# Design review: a nanobody against a Terrabacteria phosphoribosyltransferase

The target was a phosphoribosyltransferase from the Terrabacteria group.

Target sequence: MKLLSEEEIGFKDKKIFKLSWENFECFADVIVKDIMSNNLHLEEVCLLGTARGALPLLTYVSHQTGIRDISIMQLKMTDSDTPFDYGEVSVLLKSLRDEFTKFIVLEDIIYKGQTVGEIQKELKKENKKIVEIYSLVIDEGYDNKLITIPIKSVSIIEKEKWVIFPWENNEINYNNDLNL

Starting nanobody, numbered sequentially along the chain: QVQLQESGGGLVQAGGSLRLSCAASGHTDIIKMYGWFRQAPGKEREFVGAIRWRSGSTSYADSVKDRFTISRDNAKNTVYLEMNNLKPEDTAVYYCAASRFYDGLGDIEGGADYWGQGTQVTVSS

Predicted structure:
């Protein structure tokens, strides 16, 4: 079973990492095992995923751990006119389970942690907190010191490389640069 | 299960050097990162440095940057901490730690799964 495989796409000077469904299952199982080994009282915890990229992981983890209570956010980054400046993050959709105060955050990939930062802010507004953060992949250039909760990532990728998840992949994408 | 065993601690004079080893055994193929921590008497355990096993890239606490070096030997499943220009404030019990996850900031402080028993380093003036 492969962790992160080599790139097979026609970009000569670029690396694109493709995760298979088998890679996804392997990585997600690492997260599942860690959650199940926690001392957390799992019926008191809600899973939280960001649409759309984290939803397959959210569903998988929910079924494999038995944590049936889920919440969803959809976030949007606004563009910036200033080089190296980031736009505002806005919430397009938020469905937080009211009866839960403890959340496990699941992400597919974290580059700079802006989505995690917005999640933390939104939960704090409702007197709720993140108890764990998991991602399938993290960028090796991540350095966001405003996120004080440790991020547990199964895999790491070279700074600013692309990752194609299995739900984003098709034969056309595999044979072309990125058929988006 | 992963077992970590530190060695190489001892008494050394200020300005001297010392090399610690951390031998990992058991199911080590699940480990993504190793780290070194230290705890002086009456103080909280503090991060010293870490290494990503697969790439060999390292990170260090500011207080030991430029004096300490972490390296690895893949064949022996061993991580090293080379300490140079030691100062009395480096006196502590040094712990090896390992994590099944990559930590976002590279310090594994919140994600360490396995800990060694520690080895004493004493730096005399």
């Amino acid at each position: 079973m492969k962790l992160l495989s080599e790139e097979e796409i026609g970009f000569k000077d670029k690396k694109i990492f493709k995760l298979s469904w088998e890679n996804f299952e392997c990585f997600a199982d690492v997260i599942v095992k860690d959650i199940m080994s926690n001392n957390l009282h799992l019926e008191e915890v809600c899973l939280l995923g960001t649409a759309r990229g984290a939803l397959p992981l959210l569903t998988y983890v929910s079924h494999q751990t038995g944590i049936r209570d889920i919440s969803i956010m959809q976030l949007k980054m606004t563009d910036s006119d200033t080089p190296f400046d980031y736009g505002e993050v806005s919430v397009l959709l938020k469905s937080l389970r009211d009866e839960f105060t403890k959340f496990i955050v699941l992400e597919d990939i974290i580059y700079k942690g802006q989505t995690v930062g917005e999640i933390q802010k939104e939960l704090k507004k409702e007197n709720k907190k993140i108890v764990e953060i998991y991602s399938l992949v993290i960028d090796e250039g991540y350095d966001n010191k405003l996120i004080t909760i440790p991020i547990k990532s199964v895999s790491i990728i070279e700074k600013e490389k692309w990752v194609i998840f299995p739900w984003e992949n098709n034969e056309i994408n595999y044979n072309n640069d990125l058929n988006l | 299960q992963v077992q970590l065993q530190e060695s190489g601690g001892g008494l050394v004079q200020a300005g001297g050097s010392l090399r610690l080893s951390c031998a990992a055994s058991g199911h080590t193929d699940i480990i993504k990162m190793y780290g070194w921590f230290r705890q002086a008497p009456g103080k909280e355990r503090e991060f010293v440095g870490a290494i990503r096993w697969r790439s060999g890239s390292t990170s260090y606490a500011d207080s030991v940057k430029d004096r300490f070096t972490i390296s690895r030997d893949n064949a022996k499943n061993t991580v090293y901490l080379e300490m140079n220009n030691l100062k009395p404030e480096d006196t502590a019990v040094y712990y090896c730690a390992a994590s099944r996850f990559y930590d976002g900031l590279g310090d594994i402080e919140g994600g360490a799964d396995y800990w060694g028993q520690g080895t004493q380093v004493t730096v005399s003036s």

All structures and outcomes described here were predicted by computation, and none was measured in an experiment.

## Contacts along the target strand

Within the binder, Y102I sharply decreased predicted affinity for the target. Y102, in CDR3, had formed a backbone-to-backbone hydrogen bond with target S153 and rested against V154, S155 and I156. The variant could not be placed reliably on the target. Isoleucine has the same backbone groups, so the loss probably came from replacing a broad ring with a shorter, branched side chain.

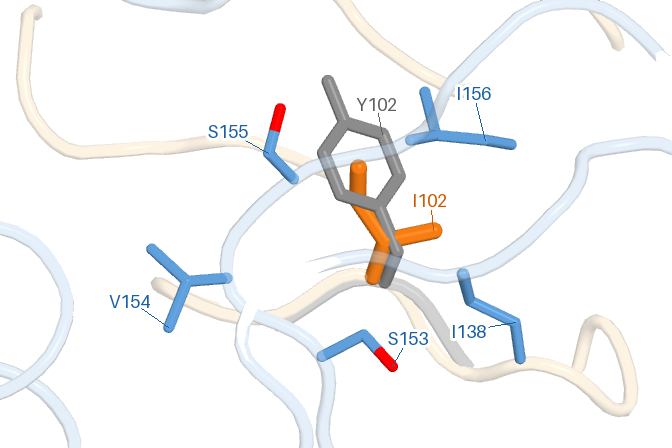
Binder Y102I beside target I138 and S153 to I156, with the old side chain gray, the new one orange and target residues blue. Only one of the repeated predictions is pictured each time, with dashes for its possible hydrogen bonds; a bond that most other predictions lack is treated as absent in the text.

K32E, in CDR1, was a large predicted regression from the current lead, still the starting design. K32 had donated a hydrogen bond to the backbone of target V154. Glutamate reverses the charge and cannot donate that bond, which may explain why no dependable binding arrangement emerged.

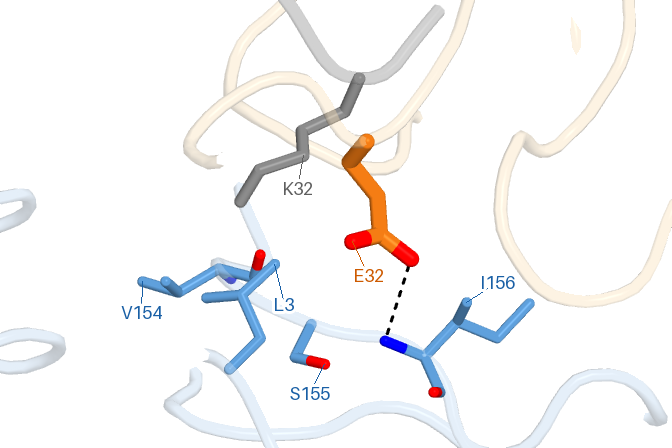
Binder K32E beside target L3, V154, S155 and I156.

The predicted affinity conferred by Y102M trailed far behind that of the current lead, and this complex was also too uncertain to interpret. Methionine is hydrophobic and flexible, but lacks the flat face that tyrosine had laid along target V154 to I156. Greasiness alone appeared insufficient here.

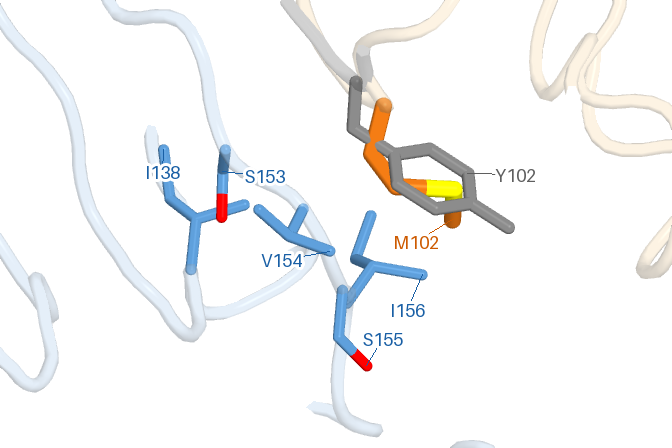
Binder Y102M, laid onto the earlier design's pose, beside target I138 and S153 to I156.

## CDR3 around target I151 and Y142

Introduced together, M33Q and L105F improved predicted binding, and the variant became the current lead. Binder position 33, in CDR1, had no lasting contact with the target before or after. In CDR3, L105 had rested against target Y142 and D143, whereas F105 only grazed those residues and K145. The contacts did not explain the gain, and neither mutation could be credited alone.

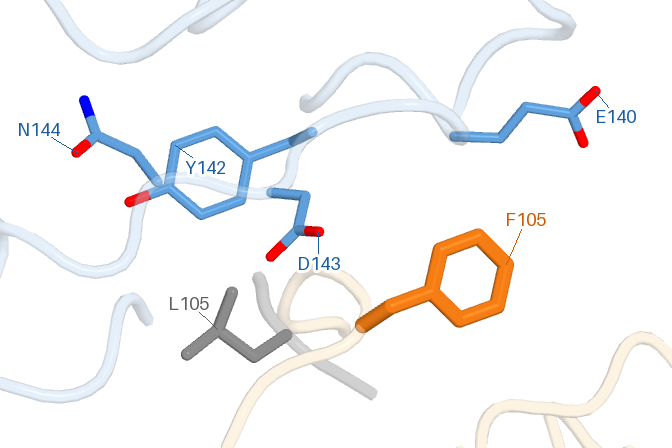
Binder L105F beside target E140, Y142, D143 and N144.

With K32Q and D103K introduced, the binder's predicted affinity fell steeply. In the current lead, K32 only brushed target V154, and D103 in CDR3 only brushed target I138 and I151. The variant had no trustworthy placement, so the cost could not be divided between losing one lysine and gaining another.

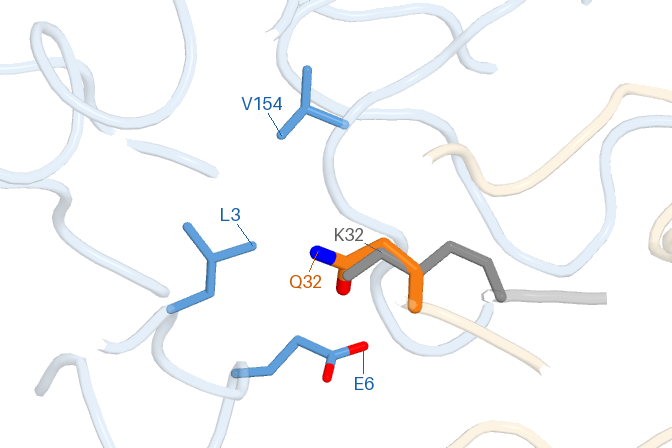
Binder K32Q beside target L3, E6 and V154.

On its own, D103T greatly increased the binder's predicted affinity and was carried forward. Where aspartate had made only glancing contact, threonine hydrogen-bonded to the backbone of target I151. Its small, neutral side chain can donate a hydrogen bond, and probably suited the neighboring isoleucines better than a carboxylate did. Elsewhere, binder S57 gained a hydrogen bond to target E140, binder D107 settled against target P150, and binder D113 no longer sat close to the like-charged target D34.

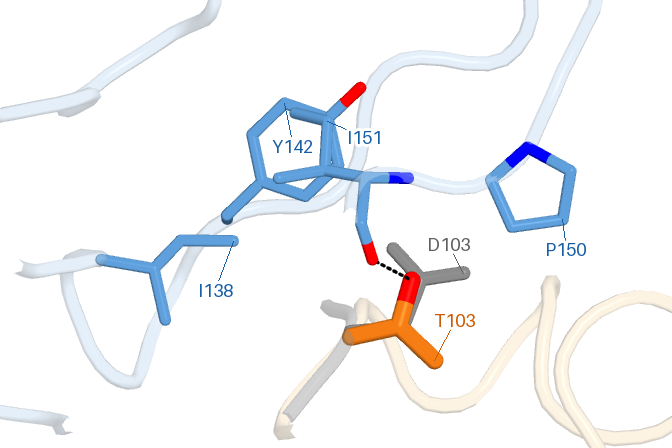
Binder D103T beside target I138, Y142, P150 and I151.

## CDR2 at target E140 and CDR3 at target V30

The combination of R52P, S57Y and D107S was a large predicted step back from the current lead. In CDR2, P52 still lay against target I156 but lacked arginine's hydrogen bond to the E140 backbone. Y57 replaced serine's hydrogen bond to E140 with packing against target E140, G141 and K159, while S107 lost hold of target P150. Binder S55 picked up a bond to E140, but T103 lost its bond to target I151. The lost polar contacts plausibly outweighed the additions, though no single mutation could be blamed.

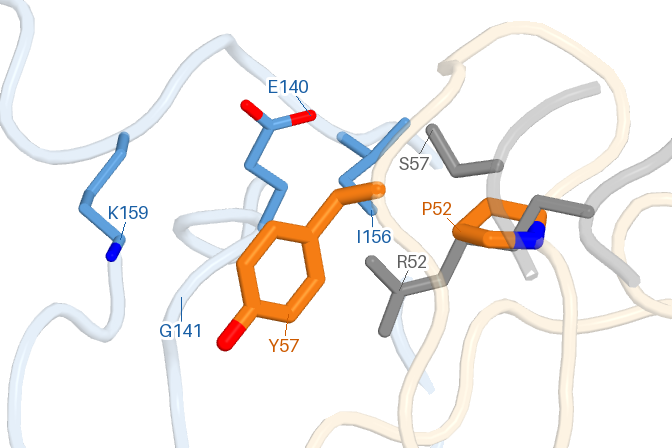
Binder S57Y and R52P beside target E140, G141, I156 and K159.

The affinity computed for F101L fell well short of the current lead's. F101, in CDR3, had nestled among target V30, D34, Y134, K152, S153 and V154. Leucine kept these neighbors except V30, suggesting that the larger ring was needed to reach the helix at that point. Binder T103 also lost its hydrogen bond, and binder D113 again approached target D34, so the change seemed to disturb the surrounding loop.

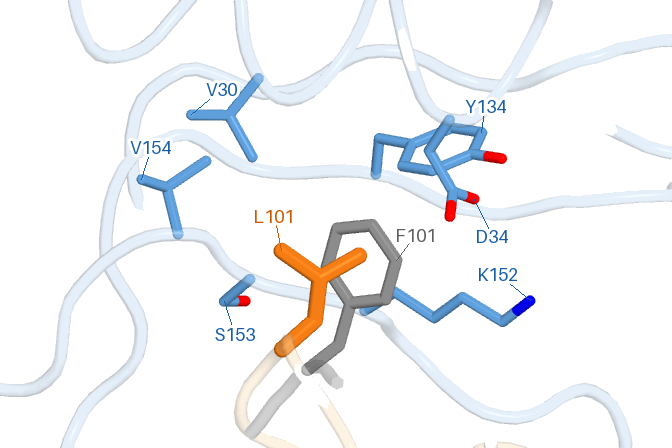
Binder F101L beside target V30, D34, Y134, K152, S153 and V154.

## CDR3 along target P150 to I156

When introduced into the current lead, T103K severely impaired predicted binding. The hydrogen bond to the target I151 backbone gave way to faint contact with P150, I151 and K152, and binder S57 lost its bond to target E140. Lysine was probably too long to reproduce threonine's close fit, and it brought positive charge near target K152.

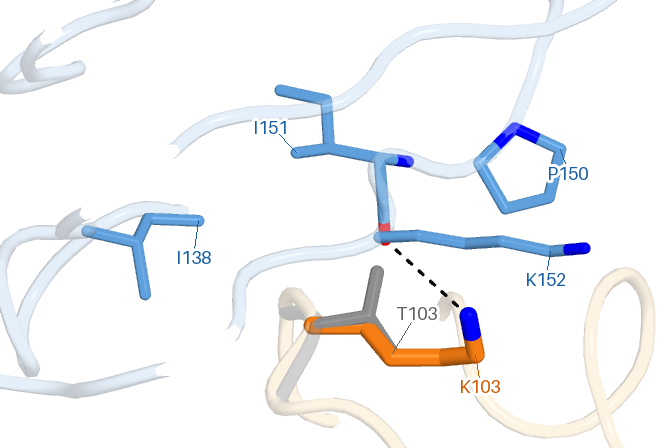
Binder T103K beside target I138, P150, I151 and K152.

With K32R, T103R and G110N, modelled affinity dropped sharply. R32 only skimmed target L4, E6 and V154, and N110 in CDR3 stayed as marginal at target P150 as glycine had been. R103 lay loosely near target I138 and P150 to K152 without threonine's hydrogen bond, and binder F101 lost contact with target Y134. The resemblance to T103K pointed toward position 103, although the other mutations may have contributed.

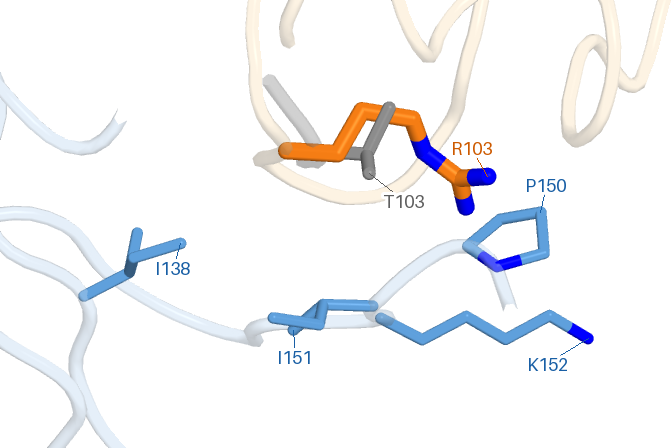
Binder T103R beside target I138, P150, I151 and K152.

Together, Q33E, Y102F and E109A decreased the binder's predicted affinity. Positions 33 and 109 had no persistent target contact in either form. F102 preserved the backbone bond to target S153 and the packing along V154 to I156, consistent with an aromatic ring fitting there. However, binder S57 and T103 lost their hydrogen bonds, and binder D113 moved near target D34. The cost could not be assigned specifically to the missing tyrosine hydroxyl.

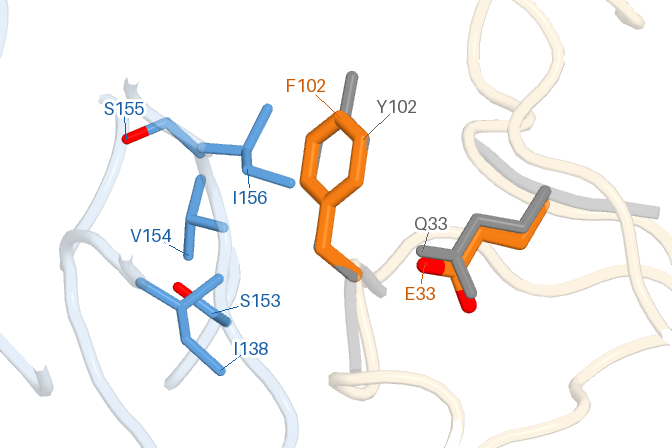
Binder Y102F and Q33E, shown with target I138 and S153 to I156.

Y102Q with T103M marked a large predicted regression from the current lead. Q102 retained the backbone bond to target S153 and lay against S153, S155 and I156, but no longer covered V154. M103 leaned on target K152 instead of bonding to I151, and binder D113 was again near target D34. Losing either the ring or the threonine hydroxyl could have been costly.

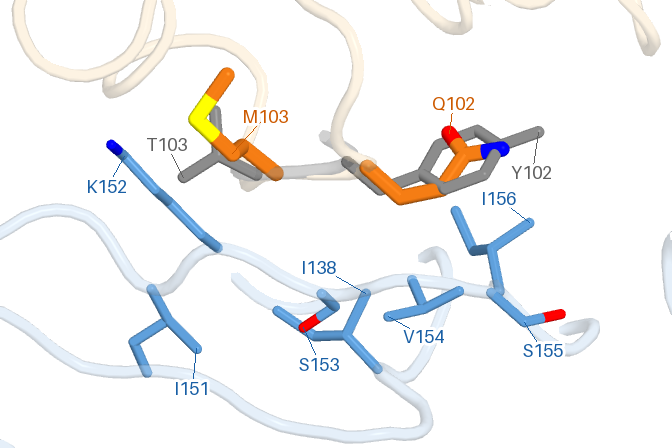
Binder Y102Q and T103M beside target I138 and I151 to I156.

## CDR2 and its surroundings

The predicted affinity conferred by R52Y trailed that of the current lead. Tyrosine kept the contact with target I156 but lost the hydrogen bond to the E140 backbone, and the binder shifted on the target. Binder S55 gained a bond to E140, while F101 left target Y134 and T103 lost its bond to target I151. A rigid ring in place of flexible arginine may have made it harder for CDR2 and CDR3 to seat together.

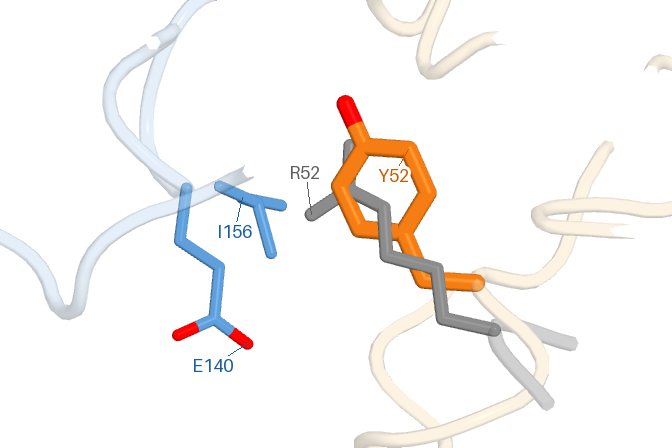
Binder R52Y beside target E140 and I156.

When introduced as a set, I30T, R54S and S99T improved predicted binding, and this variant became the current lead. Binder positions 30 in CDR1 and 99 in CDR3 made no sustained target contact before or after. In CDR2, R54 had rested on target L3, a contact that serine gave up, and S57 lost its hydrogen bond to target E140. These losses did not explain the improvement, and no mutation was tested separately.

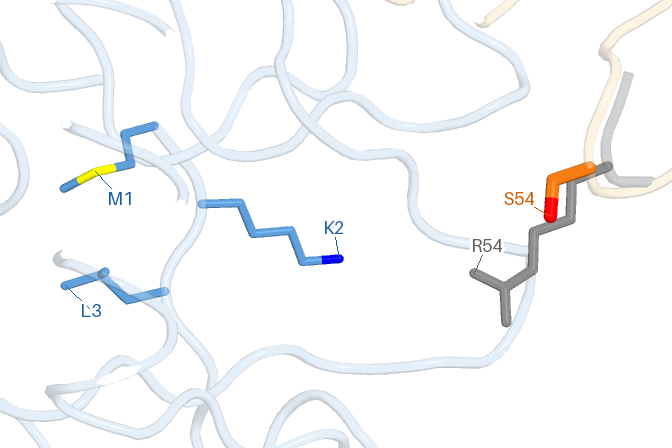
Binder R54S beside target M1, K2 and L3.

With R52Y, D107S and G110A introduced, predicted affinity fell. This time Y52 reproduced arginine's hydrogen bond to the target E140 backbone and its packing against E140 and I156. S107 had only light contact with target I147 and I149 to I151, while A110 sat against P150 and binder S57 regained its bond to E140. As in the earlier R52Y variant, binder T103 lost its bond to target I151, which may have mattered more than the contacts gained.

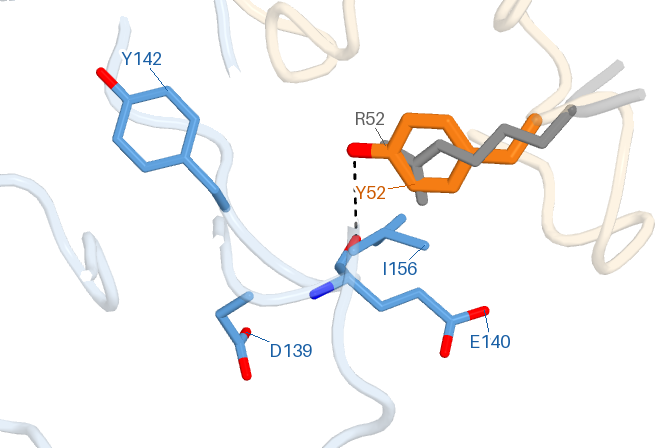
Binder R52Y beside target D139, E140, Y142 and I156.

## CDR3 at target P150 and D34

Within the binder, T103K and D107S together greatly decreased expected affinity. K103 merely grazed target I151 and K152 in place of threonine's hydrogen bond, and S107 did not maintain aspartate's contact with target P150. T103K had already been very costly alone, so any added penalty from D107S remained unclear.

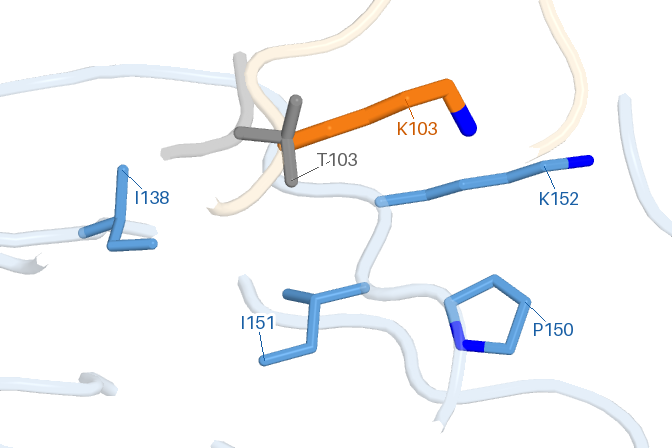
Binder T103K beside target I138, P150, I151 and K152.

R100D with D107T was a major predicted setback relative to the current lead. Binder R100 had formed a salt bridge with target D34, despite lying near the positive target K152. D100 made no stable target contact, and binder D113 once more sat close to D34. Because T107 kept the contact with target P150, the charge reversal was the likelier cause, though it was not isolated.

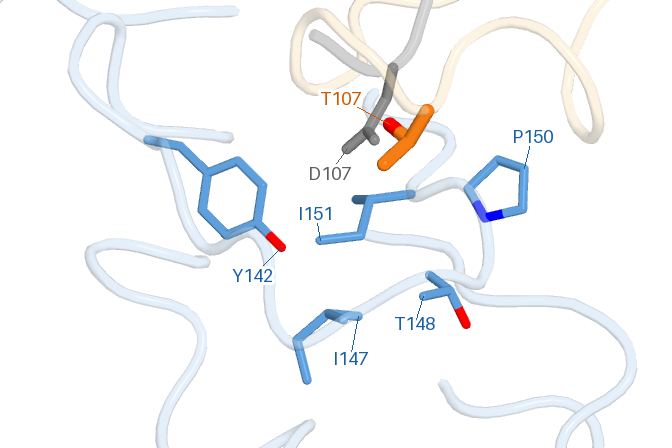
Binder D107T beside target Y142, I147, T148, P150 and I151.

## What the target wants from a binder

The best design carried I30T, M33Q, R54S, S99T, D103T and L105F. Its predicted binding was far better than that of the starting nanobody, and its interface was modelled with confidence.

Final sequence: QVQLQESGGGLVQAGGSLRLSCAASGHTDTIKQYGWFRQAPGKEREFVGAIRWSSGSTSYADSVKDRFTISRDNAKNTVYLEMNNLKPEDTAVYYCAATRFYTGFGDIEGGADYWGQGTQVTVSS

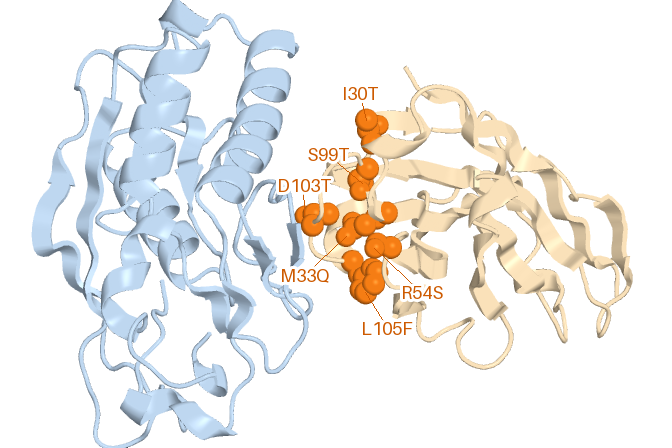
The whole final complex, with the target pale blue, the binder pale orange and side chains that differ from the start shown as orange spheres.

The predictions favored an interface carried by binder positions 100 to 103. They preferred arginine at 100 to pair with target D34, phenylalanine at 101 to reach target V30 and Y134, and an aromatic ring at 102, with tyrosine best supported, to cover target V154 to I156 while the backbone bonded to S153. At 103 they favored small, neutral threonine bonding to the target I151 backbone, the only improvement traced to a single mutation. Binder R52 at target E140 and I156, and binder D107 at target P150, completed the interface. Binder K32 also appeared worth keeping, although its contact became slight.

The predictions disfavored non-aromatic replacements at binder positions 101 and 102, long or charged side chains at 103, proline or tyrosine at 52, glutamate at 32, and probably acidic residues facing target D34. Contacts added at the edges did not rescue variants that lost the T103 hydrogen bond, whereas the binder's contacts through R54 and S57 appeared expendable.